# A nanobody and a helix-turn-helix protein, mutation by mutation

We start with a nanobody of 122 residues that has no settled place on its target, a helix-turn-helix domain-containing protein from Actinomycetota. Nothing here has been tested at the bench: the structures and all effects on binding are computed predictions.

The target, possibly one domain of the protein: MARTAECAAPEGNQDCGEWMTVIEMQEYMRASRNKAYDLIWSGEIDSYRLGRKLLVSRSSVDAYIESRSGRK

The starting binder: QVQLAESGGGLVQAGGSLRLSCAASGRTDSMYSLGWFRQAPGKERDFVAGIFFHDDPEYYADSVKGRFTITRDNYKNTLYLQMDSLKPEDTAVYYCKGMANSYRGYRSENVWGQGTLVTVSS

Folding the sequences together gives this model.
């Protein structure tokens, strides 16, 4: 039996893990609300409004985290 | 698609006030945020204050909290920045930024104004 996934993703983006709410972004990055919105405002994190929801791209969050890793 | 026009910049003495305006025009129905950034000479562009239209939270950089206030006029699609208790370090070109949905690829578009200069003299 296929599970039902409620997905906040915009139409045309089929990966529910690709889009997350700002609250999910905060949990994912372990960041404060202020920091999450700072990153959205800076454009370092891609956002998209779907109705009343503000969604953020997981891949953009991952890219931001990787860029700040400092491994070199 | 969306155009932003800033106004209200100028020269003011420390402790003084200015009000900046950002008027949005064009396809503004896809916009979901407006905000202010500034770029001081020799520095990168920094966030100042902004608002997301739907959730109505106002966001301020720590450096301007208590001194700057944003107000939005939805009817005129205009964001105002009231700057009080100005300091010389507030000197910068102030830019308005908007974010709007794009129909292509379900991603946002960032729109910038051309900037308005604020000079705060000591």
């Amino acid at each position: 039996m296929a599970r039902t996934a409620e997905c906040a993703a915009p139409e045309g983006n089929q990966d529910c893990g690709e889009w997350m709410t700002v609250i999910e972004m905060q949990e994912y990055m372990r960041a404060s609300r202020n920091k999450a919105y700072d990153l959205i405002w800076s454009g370092e994190i891609d956002s998209y409004r779907l109705g009343r929801k503000l969604l953020v791209s997981r891949s953009s969050v991952d890219a931001y985290i990787e860029s700040r890793s400092g491994r070199k | 698609q969306v155009q932003l026009a800033e106004s209200g910049g100028g020269l003011v003495q420390a402790g003084g006030s200015l009000r900046l305006s950002c008027a949005a025009s064009g396809r503004t129905d896809s916009m979901y945020s407006l905000g202010w950034f500034r770029q001081a000479p020799g520095k990168e562009r920094d966030f100042v204050a902004g608002i997301f239209f739907h959730d109505d939270p106002e966001y301020y950089a720590d450096s301007v909290k208590g001194r700057f206030t944003i107000t939005r006029d939805n009817y005129k699609n205009t964001l105002y920045l009231q700057m009080d208790s100005l300091k010389p370090e507030d000197t910068a070109v102030y830019y308005c930024k908007g974010m709007a949905n794009s129909y292509r690829g379900y991603r946002s578009e960032n729109v910038w104004g051309q900037g308005t200069l604020v000079t705060v003299s000591s």

We number sequentially along each chain, without an antibody numbering scheme. Each round mutates the best binder so far, the template, and is compared with it.

## Round 1

We change two CDR2 residues, Phe52 to Thr and Tyr59 to Arg, and the variant scores below the template. Neither design docks convincingly, so contacts cannot tell us why. Two aromatic rings go at once, and we cannot blame either loss alone.

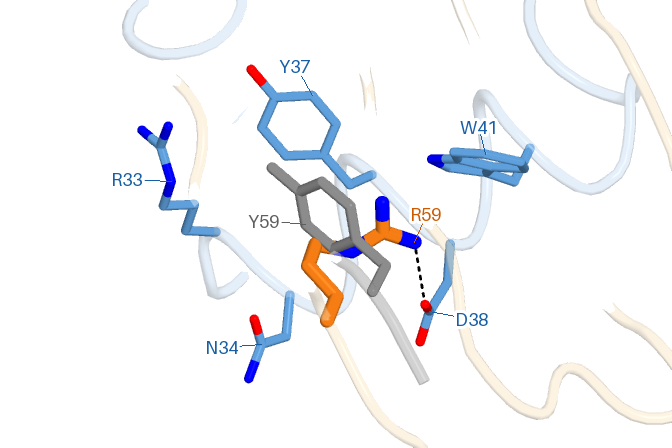
Tyr59 to Arg with target Arg33, Asn34, Tyr37, Asp38 and Trp41; close-ups show old side chains in gray, new ones in orange and target residues in blue. These views use one predicted model apiece and draw its polar contacts as dashes; a bond that most other predictions lack is treated as absent in the text.

## Round 2

Ser102 to Asp, in CDR3, scores about level with the template. The mutation adds a negative charge, but the binder's placement remains uncertain and we can identify no partner for it. The serine stays.

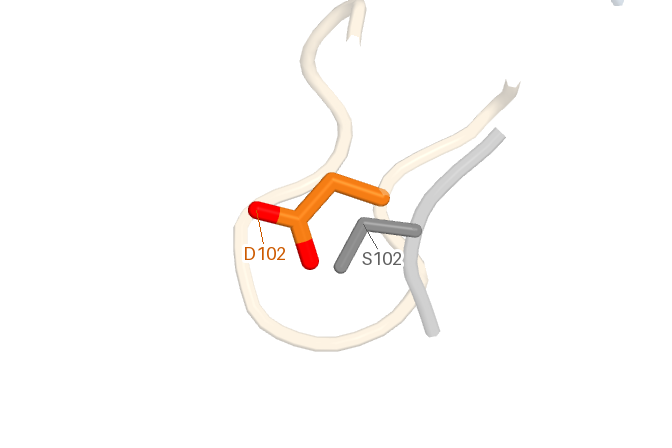
Ser102 to Asp, with no target residue close enough to draw.

## Round 3

Also in CDR3, Tyr106 to Asn with Ser108 to Thr leaves the score about the same. One removes a ring and the other adds a methyl group beside a hydroxyl. Without a reliable pose, we learn little about either position, and we keep neither mutation.

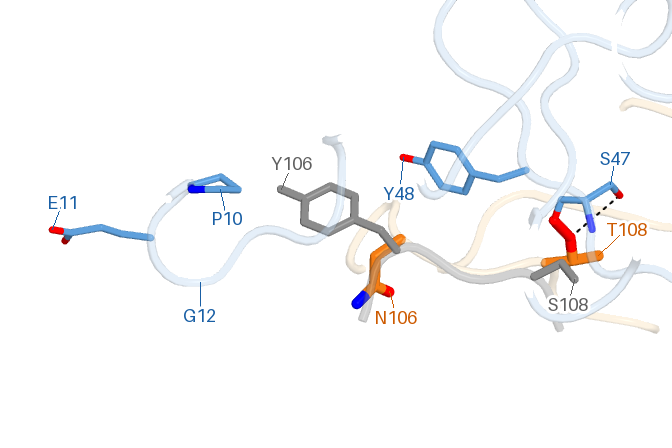
Tyr106 to Asn and Ser108 to Thr, with target Pro10, Glu11, Gly12, Ser47 and Tyr48.

## Round 4

In CDR1, Tyr32 to Asn scores below the template. This mutation stands alone, so the small amide is less favored here than the ring. Perhaps the position needs a broader surface, though we have no trustworthy contacts to check.

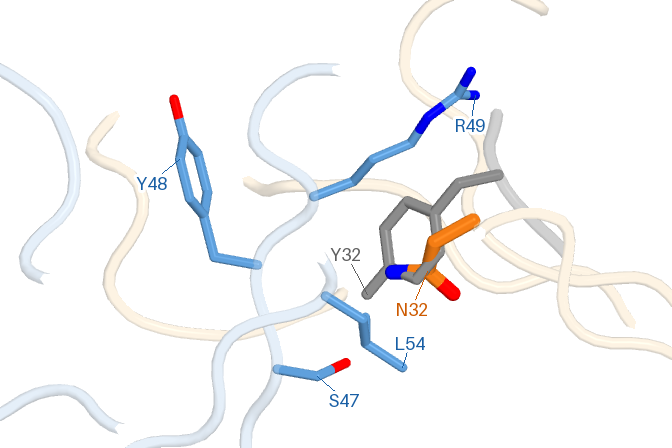
Tyr32 to Asn, with target Ser47, Tyr48, Arg49 and Leu54.

## Round 5

Tyr106 to Ile makes no real difference to the score. A branched hydrocarbon replaces the CDR3 ring, and the binder still finds no definite seat. The starting design remains our template.

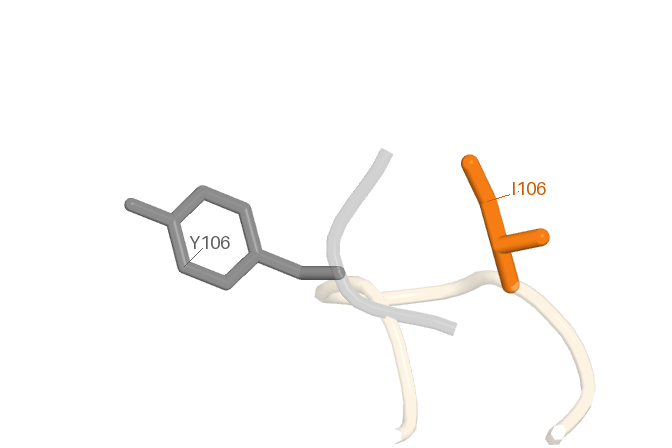
Tyr106 to Ile, with the old binder laid onto the new pose and no target residue near enough to draw.

## Round 6

His54 to Tyr and Tyr59 to Phe, both in CDR2, together score above the template. Now we have a pose to read. Binder Tyr54 rests against target Arg49, and binder Phe59 against Tyr37 and Trp41 on a target helix.

Without its hydroxyl, the ring at 59 plausibly suits those aromatic neighbors better, while tyrosine at 54 offers more surface than histidine. We cannot divide the credit, and both enter the template.

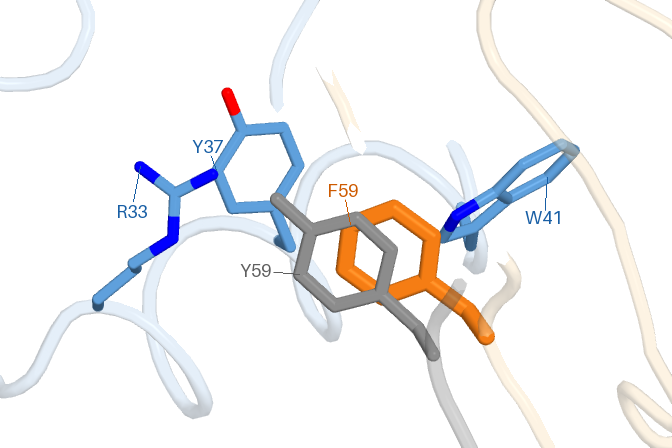
Tyr59 to Phe, with target Arg33, Tyr37 and Trp41.

## Round 7

Gly105 to Ala, in CDR3, scores roughly even with the template. The glycine has no lasting contact with the target, and the added methyl only grazes target Tyr48, apparently too lightly to matter. We keep the glycine.

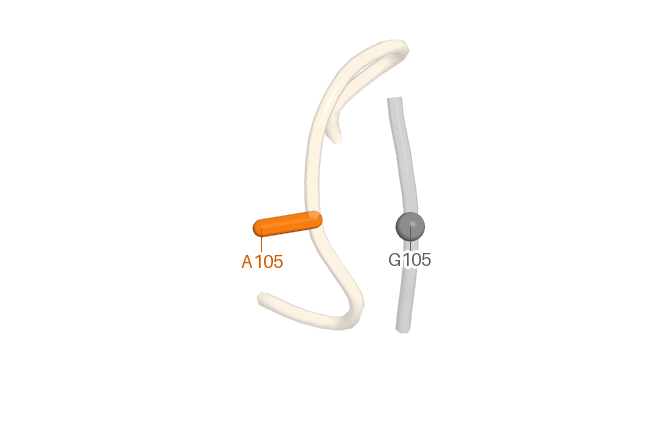
Gly105 to Ala, with no target residue close enough to draw.

## Round 8

With Tyr32 to His in CDR1 and Gly50 to Ser in CDR2, the design scores far above the template. Binder Tyr32 lies along target Ser47, Tyr48, Arg49 and Leu54, hydrogen bonding to Ser47 and its backbone. Histidine does less: it retains a hydrogen bond to Ser47 and packs only against Arg49 and Leu54.

Meanwhile, binder Ser50 sits against target Trp41, which glycine merely brushes. Binder Lys97 also reaches Trp41, and binder Pro57 and Phe59 pick up target Tyr37 and Asn34, respectively. A smaller ring and a filled gap may let the whole face settle more snugly. Both mutations go forward, their separate effects unknown.

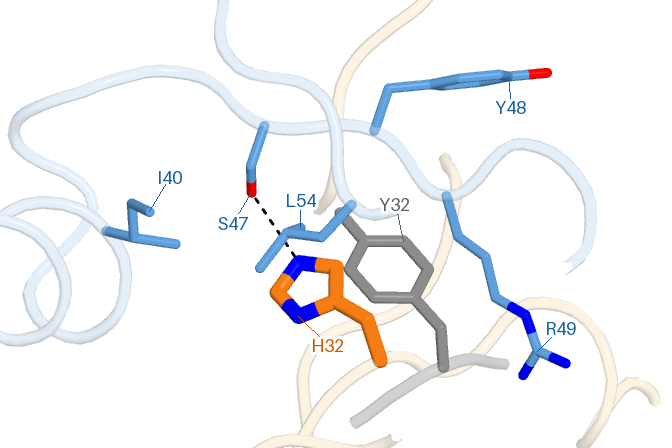
Tyr32 to His, with target Ile40, Ser47, Tyr48, Arg49 and Leu54.

## Round 9

Met31 to Leu and His32 to Tyr, neighbors in CDR1, score far below the template. Their own contacts hold: position 31 still hydrogen bonds through its backbone to target Arg49, and 32 still meets target Ser47, Arg49 and Leu54.

The visible loss is in CDR3, where binder Ser108 gives up its hydrogen bond to the backbone of target Ser47. The larger ring may disturb that shared site, but the leucine could also contribute.

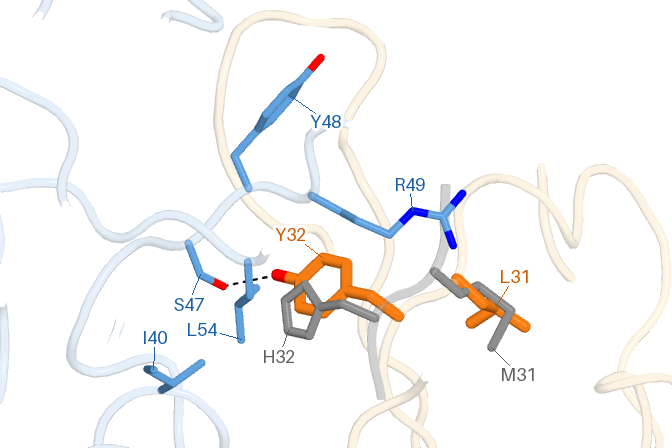
His32 to Tyr and Met31 to Leu, with target Ile40, Ser47, Tyr48, Arg49 and Leu54.

## Round 10

Pro57 to Arg, in CDR2, scores above the template. Proline touches target Tyr37; arginine keeps that contact and extends to target Arg33, despite their shared positive charge. Binder Tyr54 leaves target Arg52, packs against target Val22 and Tyr37, and hydrogen bonds to that tyrosine.

Arginines can stack through their flat ends, and removing proline frees the backbone. I would infer that the added packing and the reseated Tyr54 outweigh the repulsion. Arg57 joins the template.

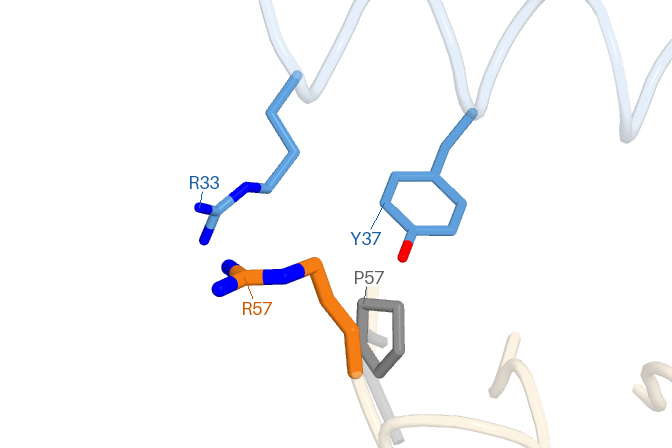
Pro57 to Arg, with target Arg33 and Tyr37.

## Round 11

Next come Met31 to Ile in CDR1 and Phe59 to Tyr in CDR2, which score below the template. The backbone bond from binder position 31 to target Arg49 survives. Binder Tyr59 keeps target Tyr37 but loses Asn34, and binder Met99 comes away from target Ile40.

The hydroxyl may shift the ring along the helix, which would fit round 6, although neither round isolates it.

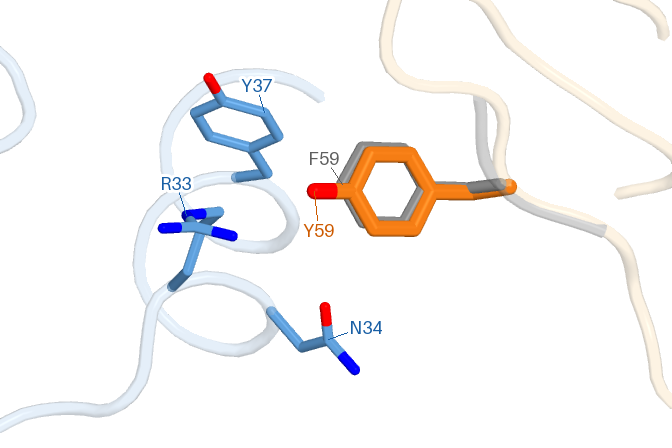
Phe59 to Tyr, with target Arg33, Asn34 and Tyr37.

## Round 12

Pairing His32 to Tyr in CDR1 with Tyr54 to Ile in CDR2 scores far below the template. Isoleucine has neither ring nor hydroxyl: it loses target Val22, Tyr37 and Leu54, including the hydrogen bond, and touches target Lys53 instead.

Binder Tyr32 keeps histidine's contacts and adds packing on target Ser47, yet binder Ser108 loses hydrogen bonds to that serine, echoing round 9. Binder Arg107 also leaves target Asp46. A new salt bridge from binder Asp55 to target Arg33 and a hydrogen bond from binder Arg57 to target Asn34 evidently fail to compensate.

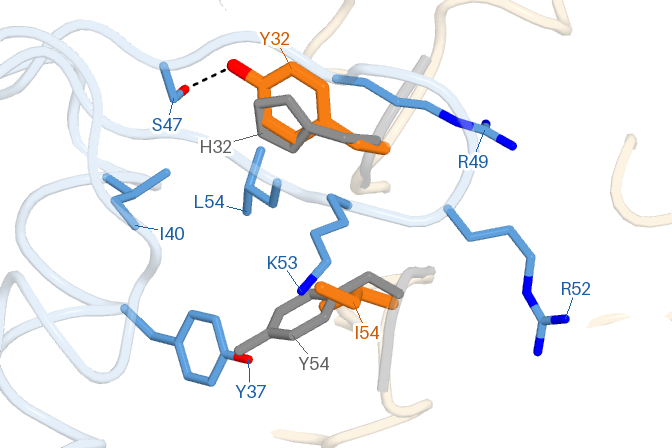
His32 to Tyr and Tyr54 to Ile, with target Tyr37, Ile40, Ser47, Arg49, Arg52, Lys53 and Leu54.

## Round 13

In CDR3, Asn101 to Gly plus Arg107 to Asn scores far below the template, and the pose becomes uncertain. In the template, binder Asn101 packs against target Tyr48 and Arg49 and hydrogen bonds to the Arg49 backbone, while binder Arg107 lies against target Asp46. Glycine removes the amide and asparagine shortens the reach, so either could loosen the loop's hold.

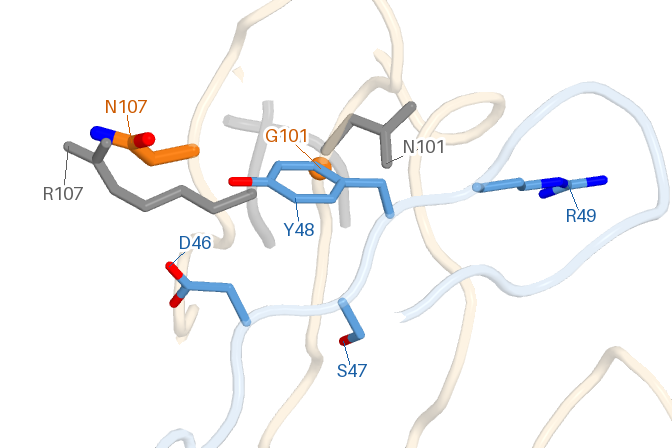
Arg107 to Asn and Asn101 to Gly, with target Asp46, Ser47, Tyr48 and Arg49.

## Round 14

Gly35 to Tyr, a lone mutation in CDR1, scores far below the template. The glycine only skims target Trp41, and with tyrosine there we have no dependable pose. Most likely the new ring takes space the tryptophan needs. A faint contact need not mean room to grow.

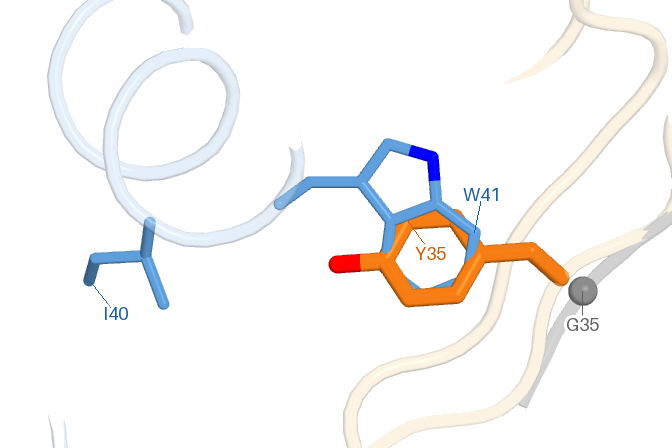
Gly35 to Tyr, with the variant laid onto the earlier pose beside target Ile40 and Trp41.

## Round 15

The CDR3 pair Lys97 to Thr and Tyr106 to Trp scores far below the template, leaving no clear docking. Binder Lys97 normally runs along target Trp41 and hydrogen bonds to its backbone; threonine is probably too short for that.

Binder Tyr106 nestles among target Pro10, Asn13, Trp19 and Tyr48, hydrogen bonding to the backbone of target Glu11. Tryptophan is bulkier and lacks the hydroxyl, so either mutation could be responsible. Replacing Tyr106 costs little in rounds 3 and 5, but those designs have no settled interface to lose.

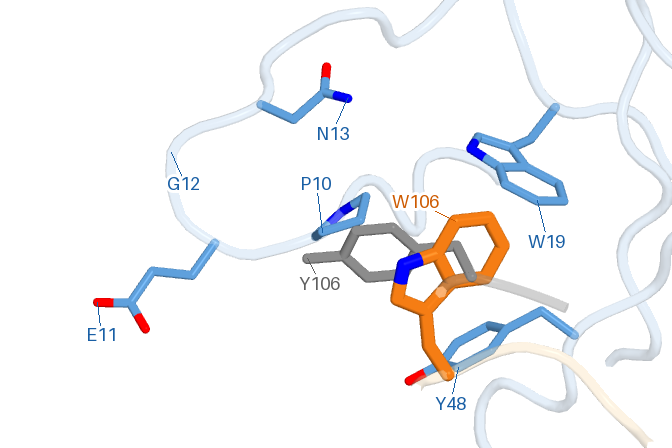
Tyr106 to Trp, with target Pro10, Glu11, Gly12, Asn13, Trp19 and Tyr48.

## Round 16

Ser33 to Ala in CDR1, with Arg107 to Tyr in CDR3, scores below the template. Binder Ala33 still touches target Trp41 and binder Tyr107 still touches target Asp46, but binder Tyr106 loses its bond to the target's Glu11 backbone. Removing a positive charge beside an aspartate may matter, though we cannot separate that from losing the serine hydroxyl.

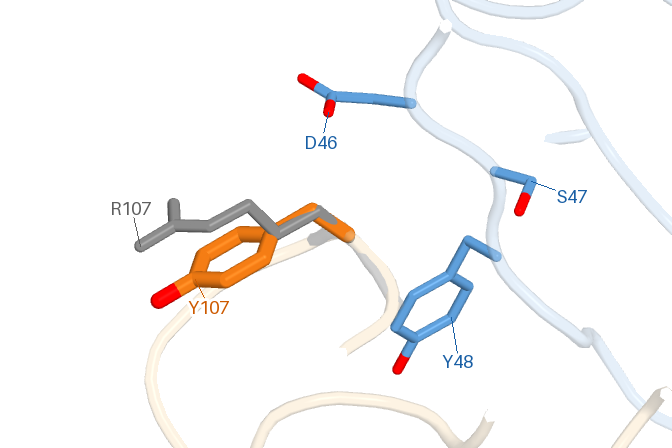
Arg107 to Tyr, with target Asp46, Ser47 and Tyr48.

## What this target wants

Our best design is the one from round 10, which scores far above the start and has a confidently predicted interface. It carries Tyr32 to His, Gly50 to Ser, His54 to Tyr, Pro57 to Arg and Tyr59 to Phe.

The final binder: QVQLAESGGGLVQAGGSLRLSCAASGRTDSMHSLGWFRQAPGKERDFVASIFFYDDREFYADSVKGRFTITRDNYKNTLYLQMDSLKPEDTAVYYCKGMANSYRGYRSENVWGQGTLVTVSS

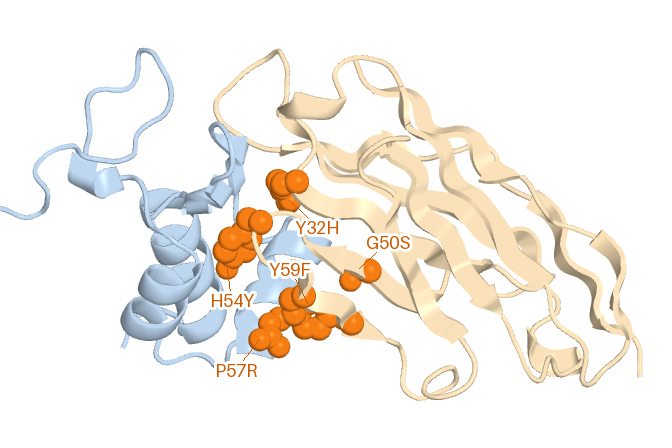
The final complex, with the target pale blue, the binder pale orange and side chains that differ from the start as orange spheres.

The predictions favor enclosing target Trp41, with small binder residues at 33, 35 and 50, aromatic Phe37, Phe47 and Phe52, and the long chains of Lys97 and Met99. Around target Tyr37, they favor binder rings at 52, 54 and 59, hydrogen bonds from binder Tyr54 and Asp55, and arginine over proline at 57.

Along the target strand from Ser47 to Arg49, they favor hydrogen bonding, supplied by the binder's Asp29 and Met31 backbones, compact His32, Asn101 and Ser108. Beside these, binder Tyr106 reaches the target's N-terminal loop and binder Arg107 meets target Asp46.

The clearest thing to avoid is bulk at binder position 35. With less certainty, since the mutations come in pairs, the predictions discourage restoring tyrosine at binder 32 or 59, branching at 31, removing the ring at 54, shortening 97, 101 or 107, and enlarging 106.